Sequential edits to a nanobody against an iron-sulfur cluster assembly protein from Methylobacteriaceae

The target was an iron-sulfur cluster assembly protein from Methylobacteriaceae; the sequence used may be one domain of it.

Target sequence: MAITRDHVLKALSTVTVDRGGTTLPGSGRLSQVVIDAGGRVMFSISIDPSEAERFEPVRREAEGRVLALPGVSSVLASLTSERPNAPGPGAPRQS

Starting nanobody, numbered sequentially along the chain: QVQLQESGGGLVQAGGSLRLSCAASGSVTADFNFDWDRQAPGKQRELVATIWSDGTTMYADSVKGRFTISRDNAKNTVYLQMNSLKPEDTAVYYCNAWRVTPGGGFYDYWGQGTQVTVSS

A model of the two together, with the target as the first chain:
Amino acid sequence: MAITRDHVLKALSTVTVDRGGTTLPGSGRLSQVVIDAGGRVMFSISIDPSEAERFEPVRREAEGRVLALPGVSSVLASLTSERPNAPGPGAPRQS
Amino acid sequence: QVQLQESGGGLVQAGGSLRLSCAASGSVTADFNFDWDRQAPGKQRELVATIWSDGTTMYADSVKGRFTISRDNAKNTVYLQMNSLKPEDTAVYYCNAWRVTPGGGFYDYWGQGTQVTVSS
């Protein structure tokens, strides 16, 4: 049984984050997907804290889609607060 | 309009062989990856084999050594050669073409399926 990052991304691409049909991977919110040798899959979804209630169903759906994949033993899908510290000229956020 | 058309299914005796074909339309370009999935009555759909756009392949353990996935980009067609067939291989086989772009774009096409029945 083989599970790959590509197949996890394929499954996650069926999860949308808004009414416009933006996919979870296409939203810019999805972390790198980590898969260990035992079939444990881990990823996070970046949100503002005010979005937590809206995104919990998204997190649950994403977790379920990946857990249904062959070769997956467990899934750790998390919501994380986005704290970007991305430097750049004119960046609106500076801490 | 149909973007993927499977063919080659049918009834075969255990130990026999079949070759499935999945003919893709032009909108399914050479940079797509392909899966063959199958679903037996009362069971979950399962991944059988994958061929990536670069030609790399992967197989489910239950079919490894018996099934071979291949592609012919000139004909825009993907094949599943199924040898040493067993009754447990009986299922509807689905072709799936998919591509995830670096920007998170996603393209996903499914065929309508072709029945494979392996009698003992």

Every structure and every binding outcome described here was computed, and none was measured in the laboratory.

The first candidate carried p.Trp52Tyr, an edit in CDR2 of the binder, and its predicted binding was essentially unchanged from that of the starting design. In the parent, Trp52 packed against the target's Thr4 and His7 and hydrogen-bonded to target Asp6. Tyr52 kept the packing on Thr4 but exchanged the Asp6 bond for hydrogen bonds to Thr4 and His7. Nearby, binder Leu47 gained packing on target Pro70, while binder Met58 moved from Thr4 to Ile3. Tyr is also aromatic and can hydrogen-bond, which probably explains why the exchange was tolerated. The starting design remained the parent.

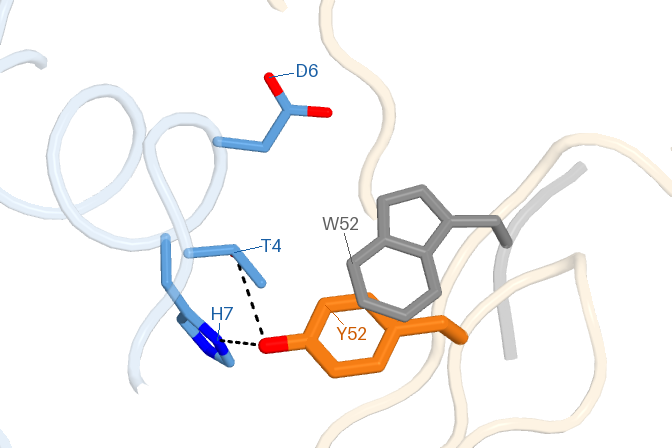
Close-up of p.Trp52Tyr with target residues Thr4, Asp6 and His7; the old side chain is gray, the new one orange and the target's residues blue. Each close-up shows one of several predicted models, with close polar atoms joined by dashes; the text goes by what most predictions agree on, which may be fewer bonds.

The second candidate combined p.Thr29Ile/p.Trp52Tyr/p.Met58Leu/p.Val100Ile, and predicted binding was plainly improved. Position 29, in CDR1, had no steady contact with the target before or after. In CDR2, Tyr52 packed on target Thr4 and His7 and hydrogen-bonded to His7, and Leu58 packed on target Met1, Ile3 and Pro70, where Met58 had rested on Ala2 and Thr4. In CDR3, Val100 had only brushed Ser13, whereas Ile100 packed on Asp6 and Leu9. Two hydrogen bonds disappeared: one from Thr50 to His7, and one from the Asp61 side chain to the backbone of Met1. The broader nonpolar contact may have outweighed them, but the four edits were not separated, so none can be credited alone. This candidate became the parent.

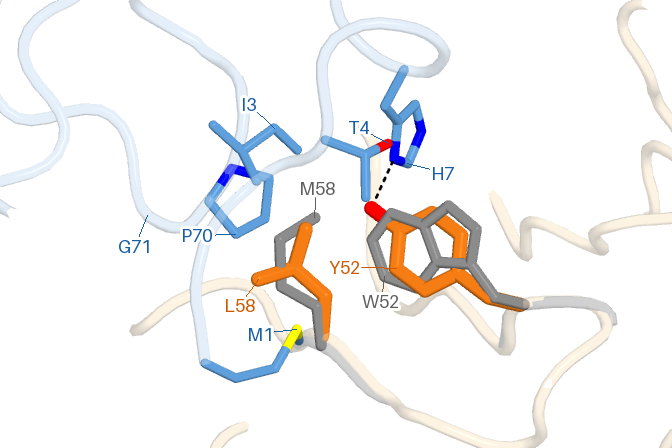
Close-up of p.Trp52Tyr and p.Met58Leu, with the old binder laid onto the new pose and target residues Met1, Ile3, Thr4, His7, Pro70 and Gly71 drawn.

Next came p.Thr57Val/p.Tyr59Gly/p.Phe106Glu/p.Asp108Glu, two edits in CDR2 and two in CDR3. Predicted binding was greatly reduced, and the model no longer placed the binder reliably, so no new contacts can be described. In the parent, Phe106 packed on target Lys10 and Ser13; Thr57, Tyr59 and Asp108 made only marginal contact, with Met1, Pro70 and Lys10 respectively. Glu106 replaced a nonpolar ring with a charged chain, which may have cost the packing there, although the other three edits could have contributed. The parent was kept.

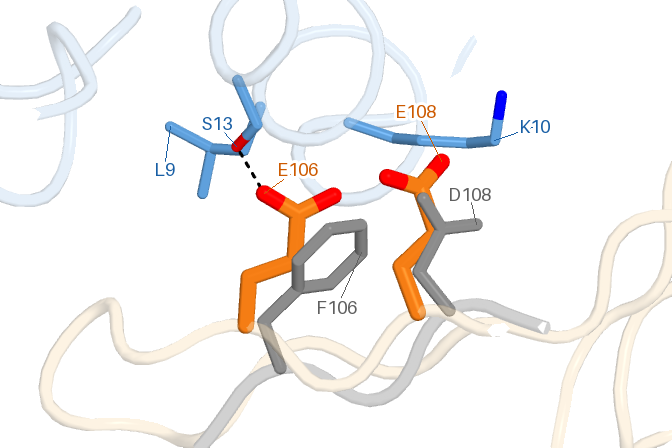
Close-up of p.Phe106Glu and p.Asp108Glu with target residues Leu9, Lys10 and Ser13.

The candidate p.Thr50Asn/p.Tyr52Gln/p.Tyr59Leu/p.Trp98His also had greatly reduced predicted binding, again without a dependable placement. Three of the four positions had made real contact in the parent: Thr50 packed on target His7, Tyr52 packed on Thr4 and His7 while hydrogen-bonding to His7, and Trp98 in CDR3 packed across Asp6, His7 and Lys10. Tyr59 only skimmed Pro70. His98 offers a smaller and more polar surface than Trp98, a likely handicap, but the loss cannot be assigned to one edit. The parent did not change.

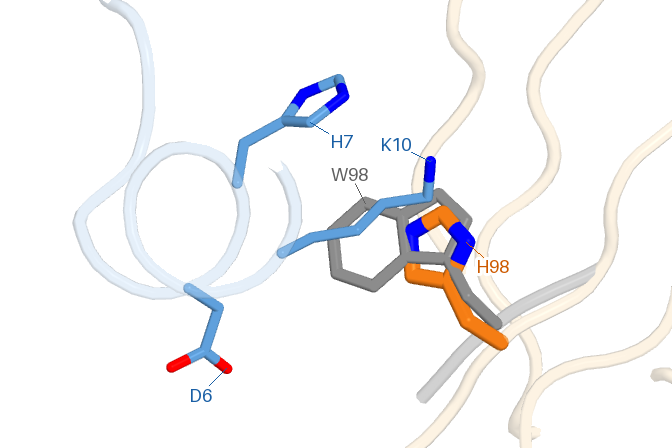
Close-up of p.Trp98His, with the variant laid onto the earlier design's pose and target residues Asp6, His7 and Lys10 drawn.

With p.Asp35Leu/p.Tyr52Ile/p.Leu58Trp/p.Asp108Pro, predicted binding fell far below the parent's, and the interface could not be modelled with confidence. Asp35, in CDR1, had formed both a hydrogen bond to target His7 and a salt bridge with target Lys10. Tyr52 had served Thr4 and His7, Leu58 had packed on Met1, Ile3 and Pro70, and Asp108 had lain at the margin of Lys10. Leu35 carries no charge and cannot pair with Lys10, which probably hurt; the separate effects of the other edits remain unknown. The parent was retained.

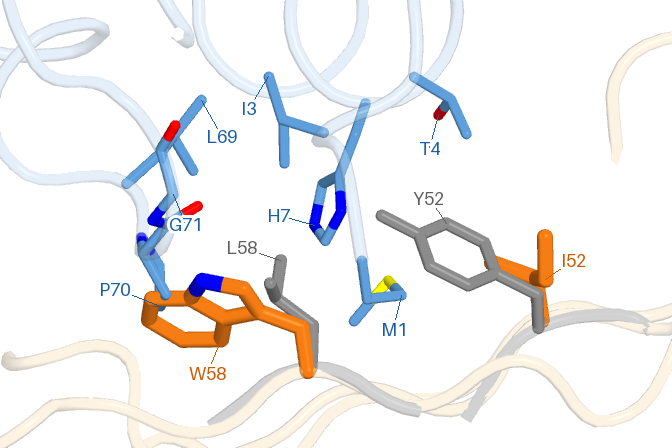
Close-up of p.Leu58Trp and p.Tyr52Ile, with the variant laid onto the earlier design's pose and target residues Met1, Ile3, Thr4, His7, Leu69, Pro70 and Gly71 drawn.

A single edit in CDR3, p.Trp98Gln, followed. Predicted binding was greatly reduced by this one change, and the predicted complex lost its definition. Trp98 had packed on the target's Asp6, His7 and Lys10. Gln has no aromatic ring and is polar, so it probably could not replace that broad surface. Because nothing else differed, the loss belongs to position 98 itself. The parent stayed in place.

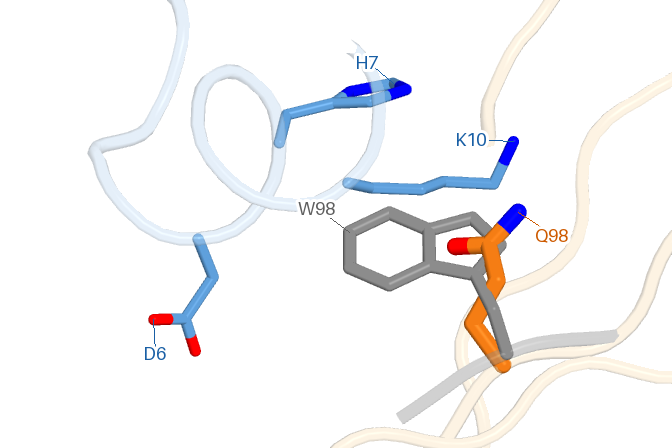
Close-up of p.Trp98Gln, with the variant laid onto the earlier design's pose and target residues Asp6, His7 and Lys10 drawn.

The candidate p.Tyr52Leu/p.Leu58Arg/p.Tyr59Ile/p.Ile100Thr was predicted to bind far less well than the parent, and no trustworthy arrangement emerged. Before the edits, Tyr52 packed on target Thr4 and His7 and hydrogen-bonded to His7, Leu58 sat against Met1, Ile3 and Pro70, Tyr59 grazed Pro70, and Ile100 packed on Asp6 and Leu9. Arg58 put a positive charge beside nonpolar target residues, a plausible source of trouble, though all four edits were made together. The parent was unaltered.

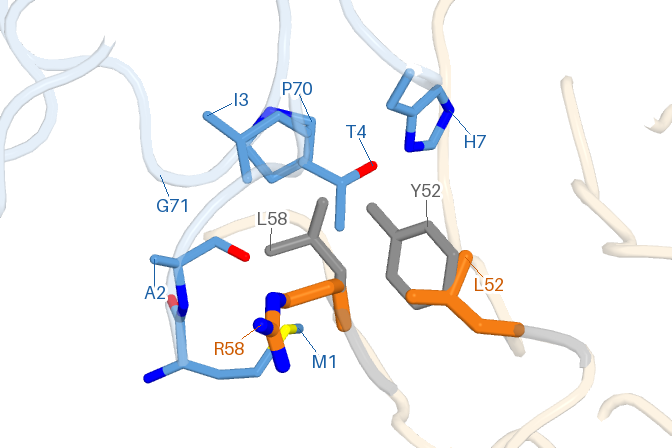
Close-up of p.Leu58Arg and p.Tyr52Leu, with the variant laid onto the earlier design's pose and target residues Met1, Ala2, Ile3, Thr4, His7, Pro70 and Gly71 drawn.

Another single edit, p.Asn96Thr in CDR3, left predicted binding greatly reduced, with the binder's position unresolved. Asn96 had hydrogen-bonded to the target's Lys10. Thr is also polar, but its side chain is shorter and may not have reached Lys10 in the same way. Here too the loss can be traced to one position. The parent carried over unchanged.

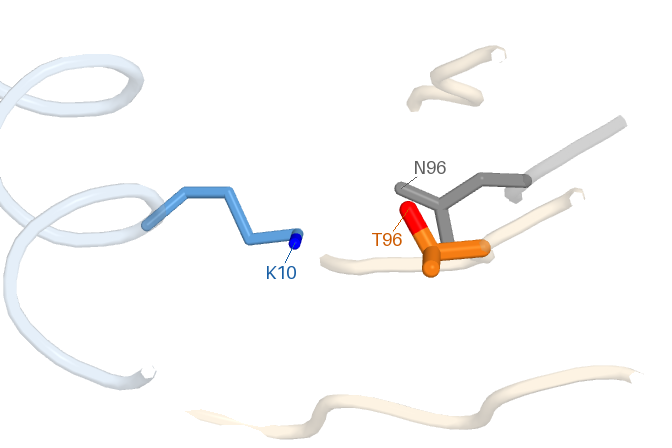
Close-up of p.Asn96Thr with target residue Lys10.

The candidate p.Thr56Ser/p.Phe106Leu paired an edit in CDR2 with one in CDR3, and its predicted binding was greatly improved. Thr56 had made no steady contact with the target, whereas Ser56 packed on Met1. Leu106 packed on Lys10 and Ser13, just as Phe106 had. These modest differences do not account for so large a gain, and the two edits were not tested apart. Leu106 does at least show that a nonpolar side chain without a ring was accepted there. This candidate became the new parent.

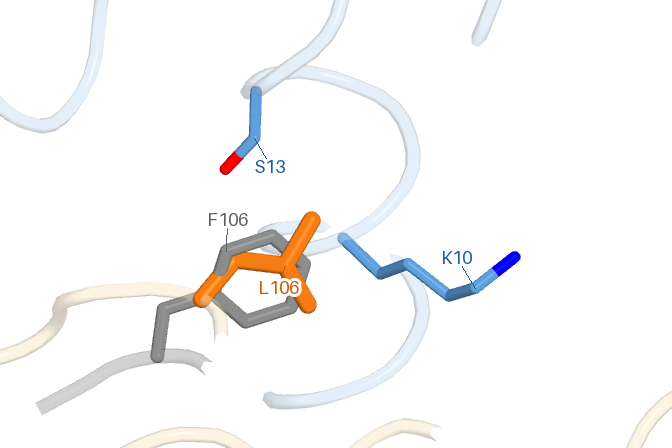
Close-up of p.Phe106Leu with target residues Lys10 and Ser13.

For p.Asn33Asp, in CDR1, predicted binding was about the same as the parent's. Neither Asn33 nor Asp33 had a steady contact with the target, so the added negative charge probably lay too far from the interface to matter. The edit was not carried forward.

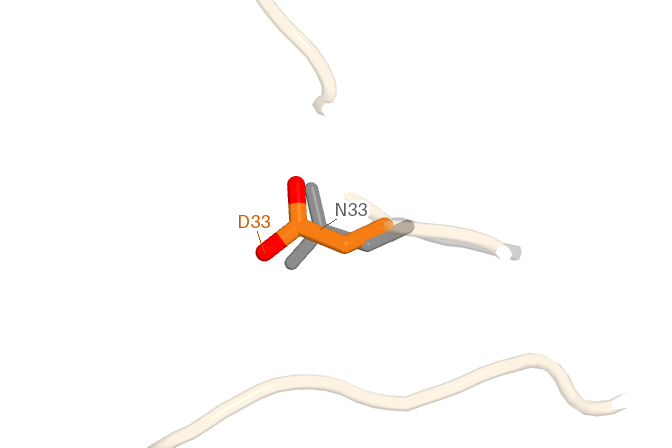
Close-up of p.Asn33Asp; no target residue is close enough to be drawn.

The next candidate, p.Tyr52Gln/p.Ser56Met/p.Leu58Thr/p.Asn96Phe, showed a large reduction in predicted binding and no settled pose. In the parent, Tyr52 held Thr4 and His7, Ser56 packed on Met1, Leu58 packed on Met1 and Pro70, and Asn96 hydrogen-bonded to Lys10, all on the target. The Phe96 side chain cannot form a hydrogen bond of that kind, which may have contributed, but four contact positions changed at once. The parent stood.

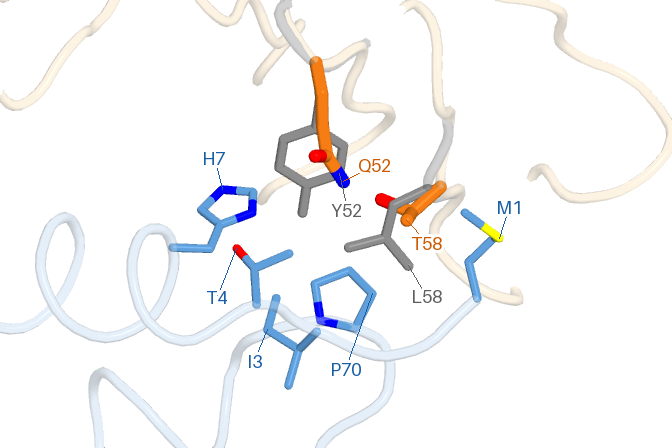
Close-up of p.Tyr52Gln and p.Leu58Thr, with the variant laid onto the earlier design's pose and target residues Met1, Ile3, Thr4, His7 and Pro70 drawn.

Predicted binding was again greatly reduced for p.Thr50Asn/p.Tyr52Gln/p.Ser56Lys/p.Ile100Pro, and its contacts could not be read. The parent's Thr50 packed on target His7, Tyr52 on Thr4 and His7 with a hydrogen bond to His7, Ser56 on Met1, and Ile100 on Asp6 and Leu9. Gln52 is polar but lacks Tyr's ring, so it probably packed less well; how much each edit contributed is unresolved. The parent was not replaced.

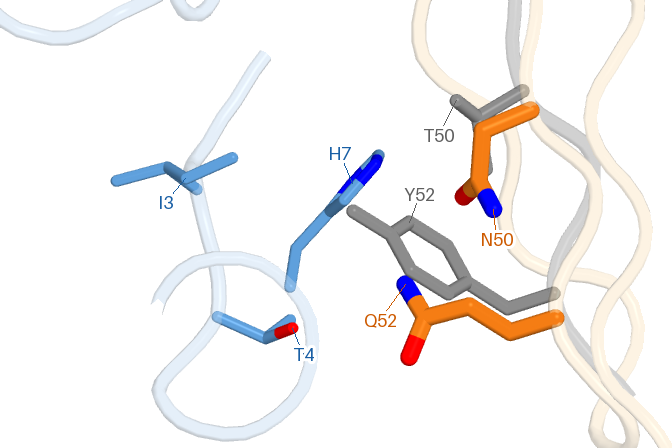
Close-up of p.Tyr52Gln and p.Thr50Asn with target residues Ile3, Thr4 and His7.

The candidate p.Tyr52Thr/p.Thr57Tyr/p.Leu58Phe/p.Ile100Lys fared much worse than the parent in predicted binding, and its placement was uncertain. Tyr52 had packed on target Thr4 and His7 and hydrogen-bonded to His7, Thr57 had just touched Met1, Leu58 had covered Met1 and Pro70, and Ile100 had packed on Asp6 and Leu9. Thr52 retains a hydroxyl group but is much smaller than Tyr52, a probable loss of packing; the other edits may matter as much. The parent remained.

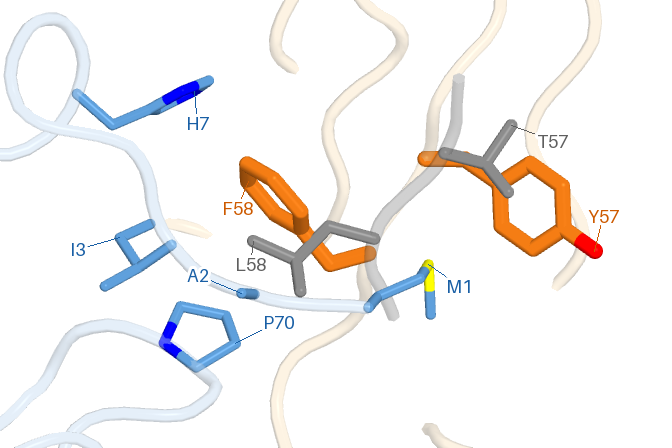
Close-up of p.Leu58Phe and p.Thr57Tyr with target residues Met1, Ala2, Ile3, His7 and Pro70.

With p.Asp35Asn/p.Trp98Leu, predicted binding was greatly reduced, and the model gave no reliable interface. Asp35 had bonded to target His7 and formed a salt bridge with Lys10, while Trp98 had packed on Asp6, His7 and Lys10. Asn35 is close to Asp in size but uncharged, so the salt bridge was no longer possible. That probably contributed, alongside the loss of Trp98. The parent was left as it was.

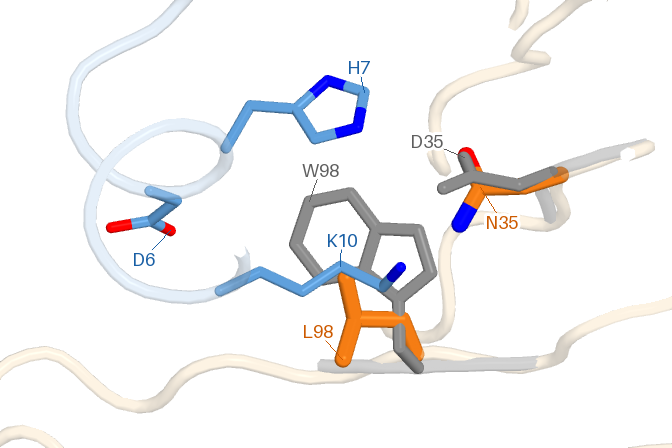
Close-up of p.Trp98Leu and p.Asp35Asn, with the variant laid onto the earlier design's pose and target residues Asp6, His7 and Lys10 drawn.

The single CDR3 edit p.Gly105Leu gave plainly improved predicted binding. Gly105 had no steady contact with the target, and Leu105 only grazed Pro25 and Gly26. The added nonpolar side chain may have helped at this edge, but such light contact does not fully explain the gain. This candidate became the parent.

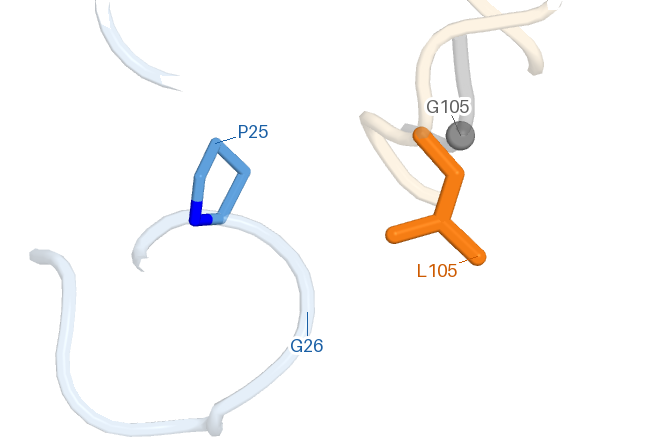
Close-up of p.Gly105Leu with target residues Pro25 and Gly26.

The candidate p.Ser53Thr, in CDR2, left predicted binding about the same. Neither Ser53 nor Thr53 had a steady contact with the target, and the two side chains are similar in character, so a neutral result was unsurprising. The parent was kept.

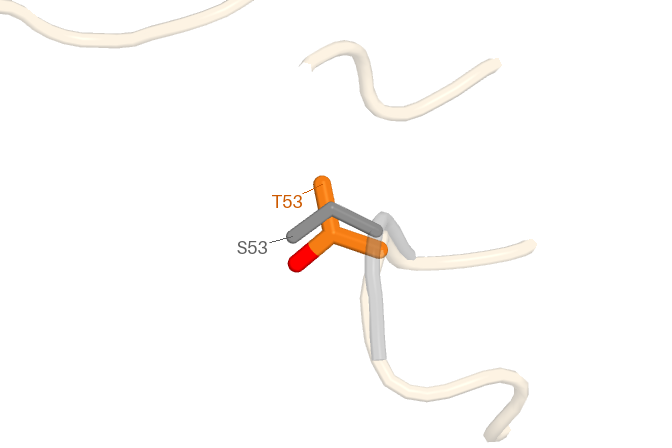
Close-up of p.Ser53Thr; no target residue is close enough to be drawn.

The overall best design was therefore the one completed by p.Gly105Leu. It carried p.Thr29Ile/p.Trp52Tyr/p.Thr56Ser/p.Met58Leu/p.Val100Ile/p.Gly105Leu/p.Phe106Leu relative to the start, and its predicted binding was far better, with moderate confidence in the modelled interface.

Final nanobody: QVQLQESGGGLVQAGGSLRLSCAASGSVIADFNFDWDRQAPGKQRELVATIYSDGSTLYADSVKGRFTISRDNAKNTVYLQMNSLKPEDTAVYYCNAWRITPGGLLYDYWGQGTQVTVSS

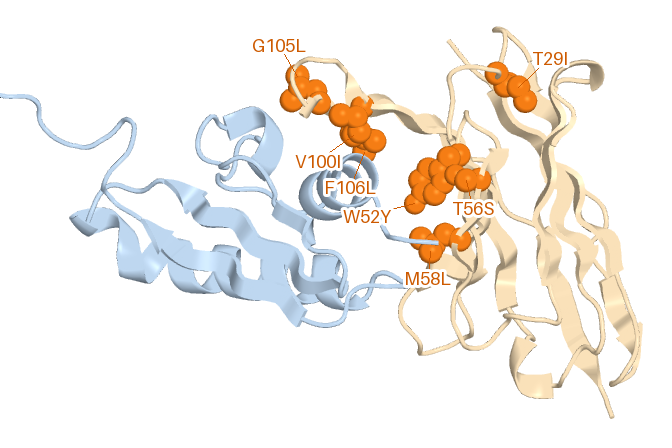
The whole final complex, with the target pale blue, the binder pale orange and the side chains that differ from the start shown as orange spheres.

Taken together, the predictions favored a binder that grips the target's helix around Asp6, His7, Lys10 and Ser13 while covering the nonpolar patch formed by Met1 and Pro70. The clearest requirements were in CDR3. Position 98 favored Trp: Gln alone was enough to spoil the prediction, and His and Leu failed in combinations. Position 96 favored Asn, which hydrogen-bonded to Lys10; Thr alone failed, as did Phe among other edits.

Elsewhere the evidence was less direct. An acid at position 35 suited Lys10, and both uncharged replacements appeared only in failing combinations. Position 52 accepted Trp or Tyr, whereas Gln, Ile, Leu and Thr occurred only in candidates that lost predicted binding. Position 58 seemed to favor a medium-sized nonpolar side chain such as Leu; Arg, Thr, Trp and Phe all failed in company. Ile at position 100 fitted beside Leu9, while Thr, Pro and Lys were each part of a failed set. Leu or Phe served at position 106, but Glu was found only in a failing group. Ser at position 56 belonged to a strongly improved pair, and Met and Lys there only to poor combinations.

Leu at position 105 was favored on its own, though its contacts were slight. Positions 33 and 53, away from the target, made little difference when edited. The predictions thus advise keeping the Trp98, Asn96 and Asp35 contacts with the helix, maintaining nonpolar cover over Met1 and Pro70, and avoiding charged or small polar replacements at the packed positions 58 and 100.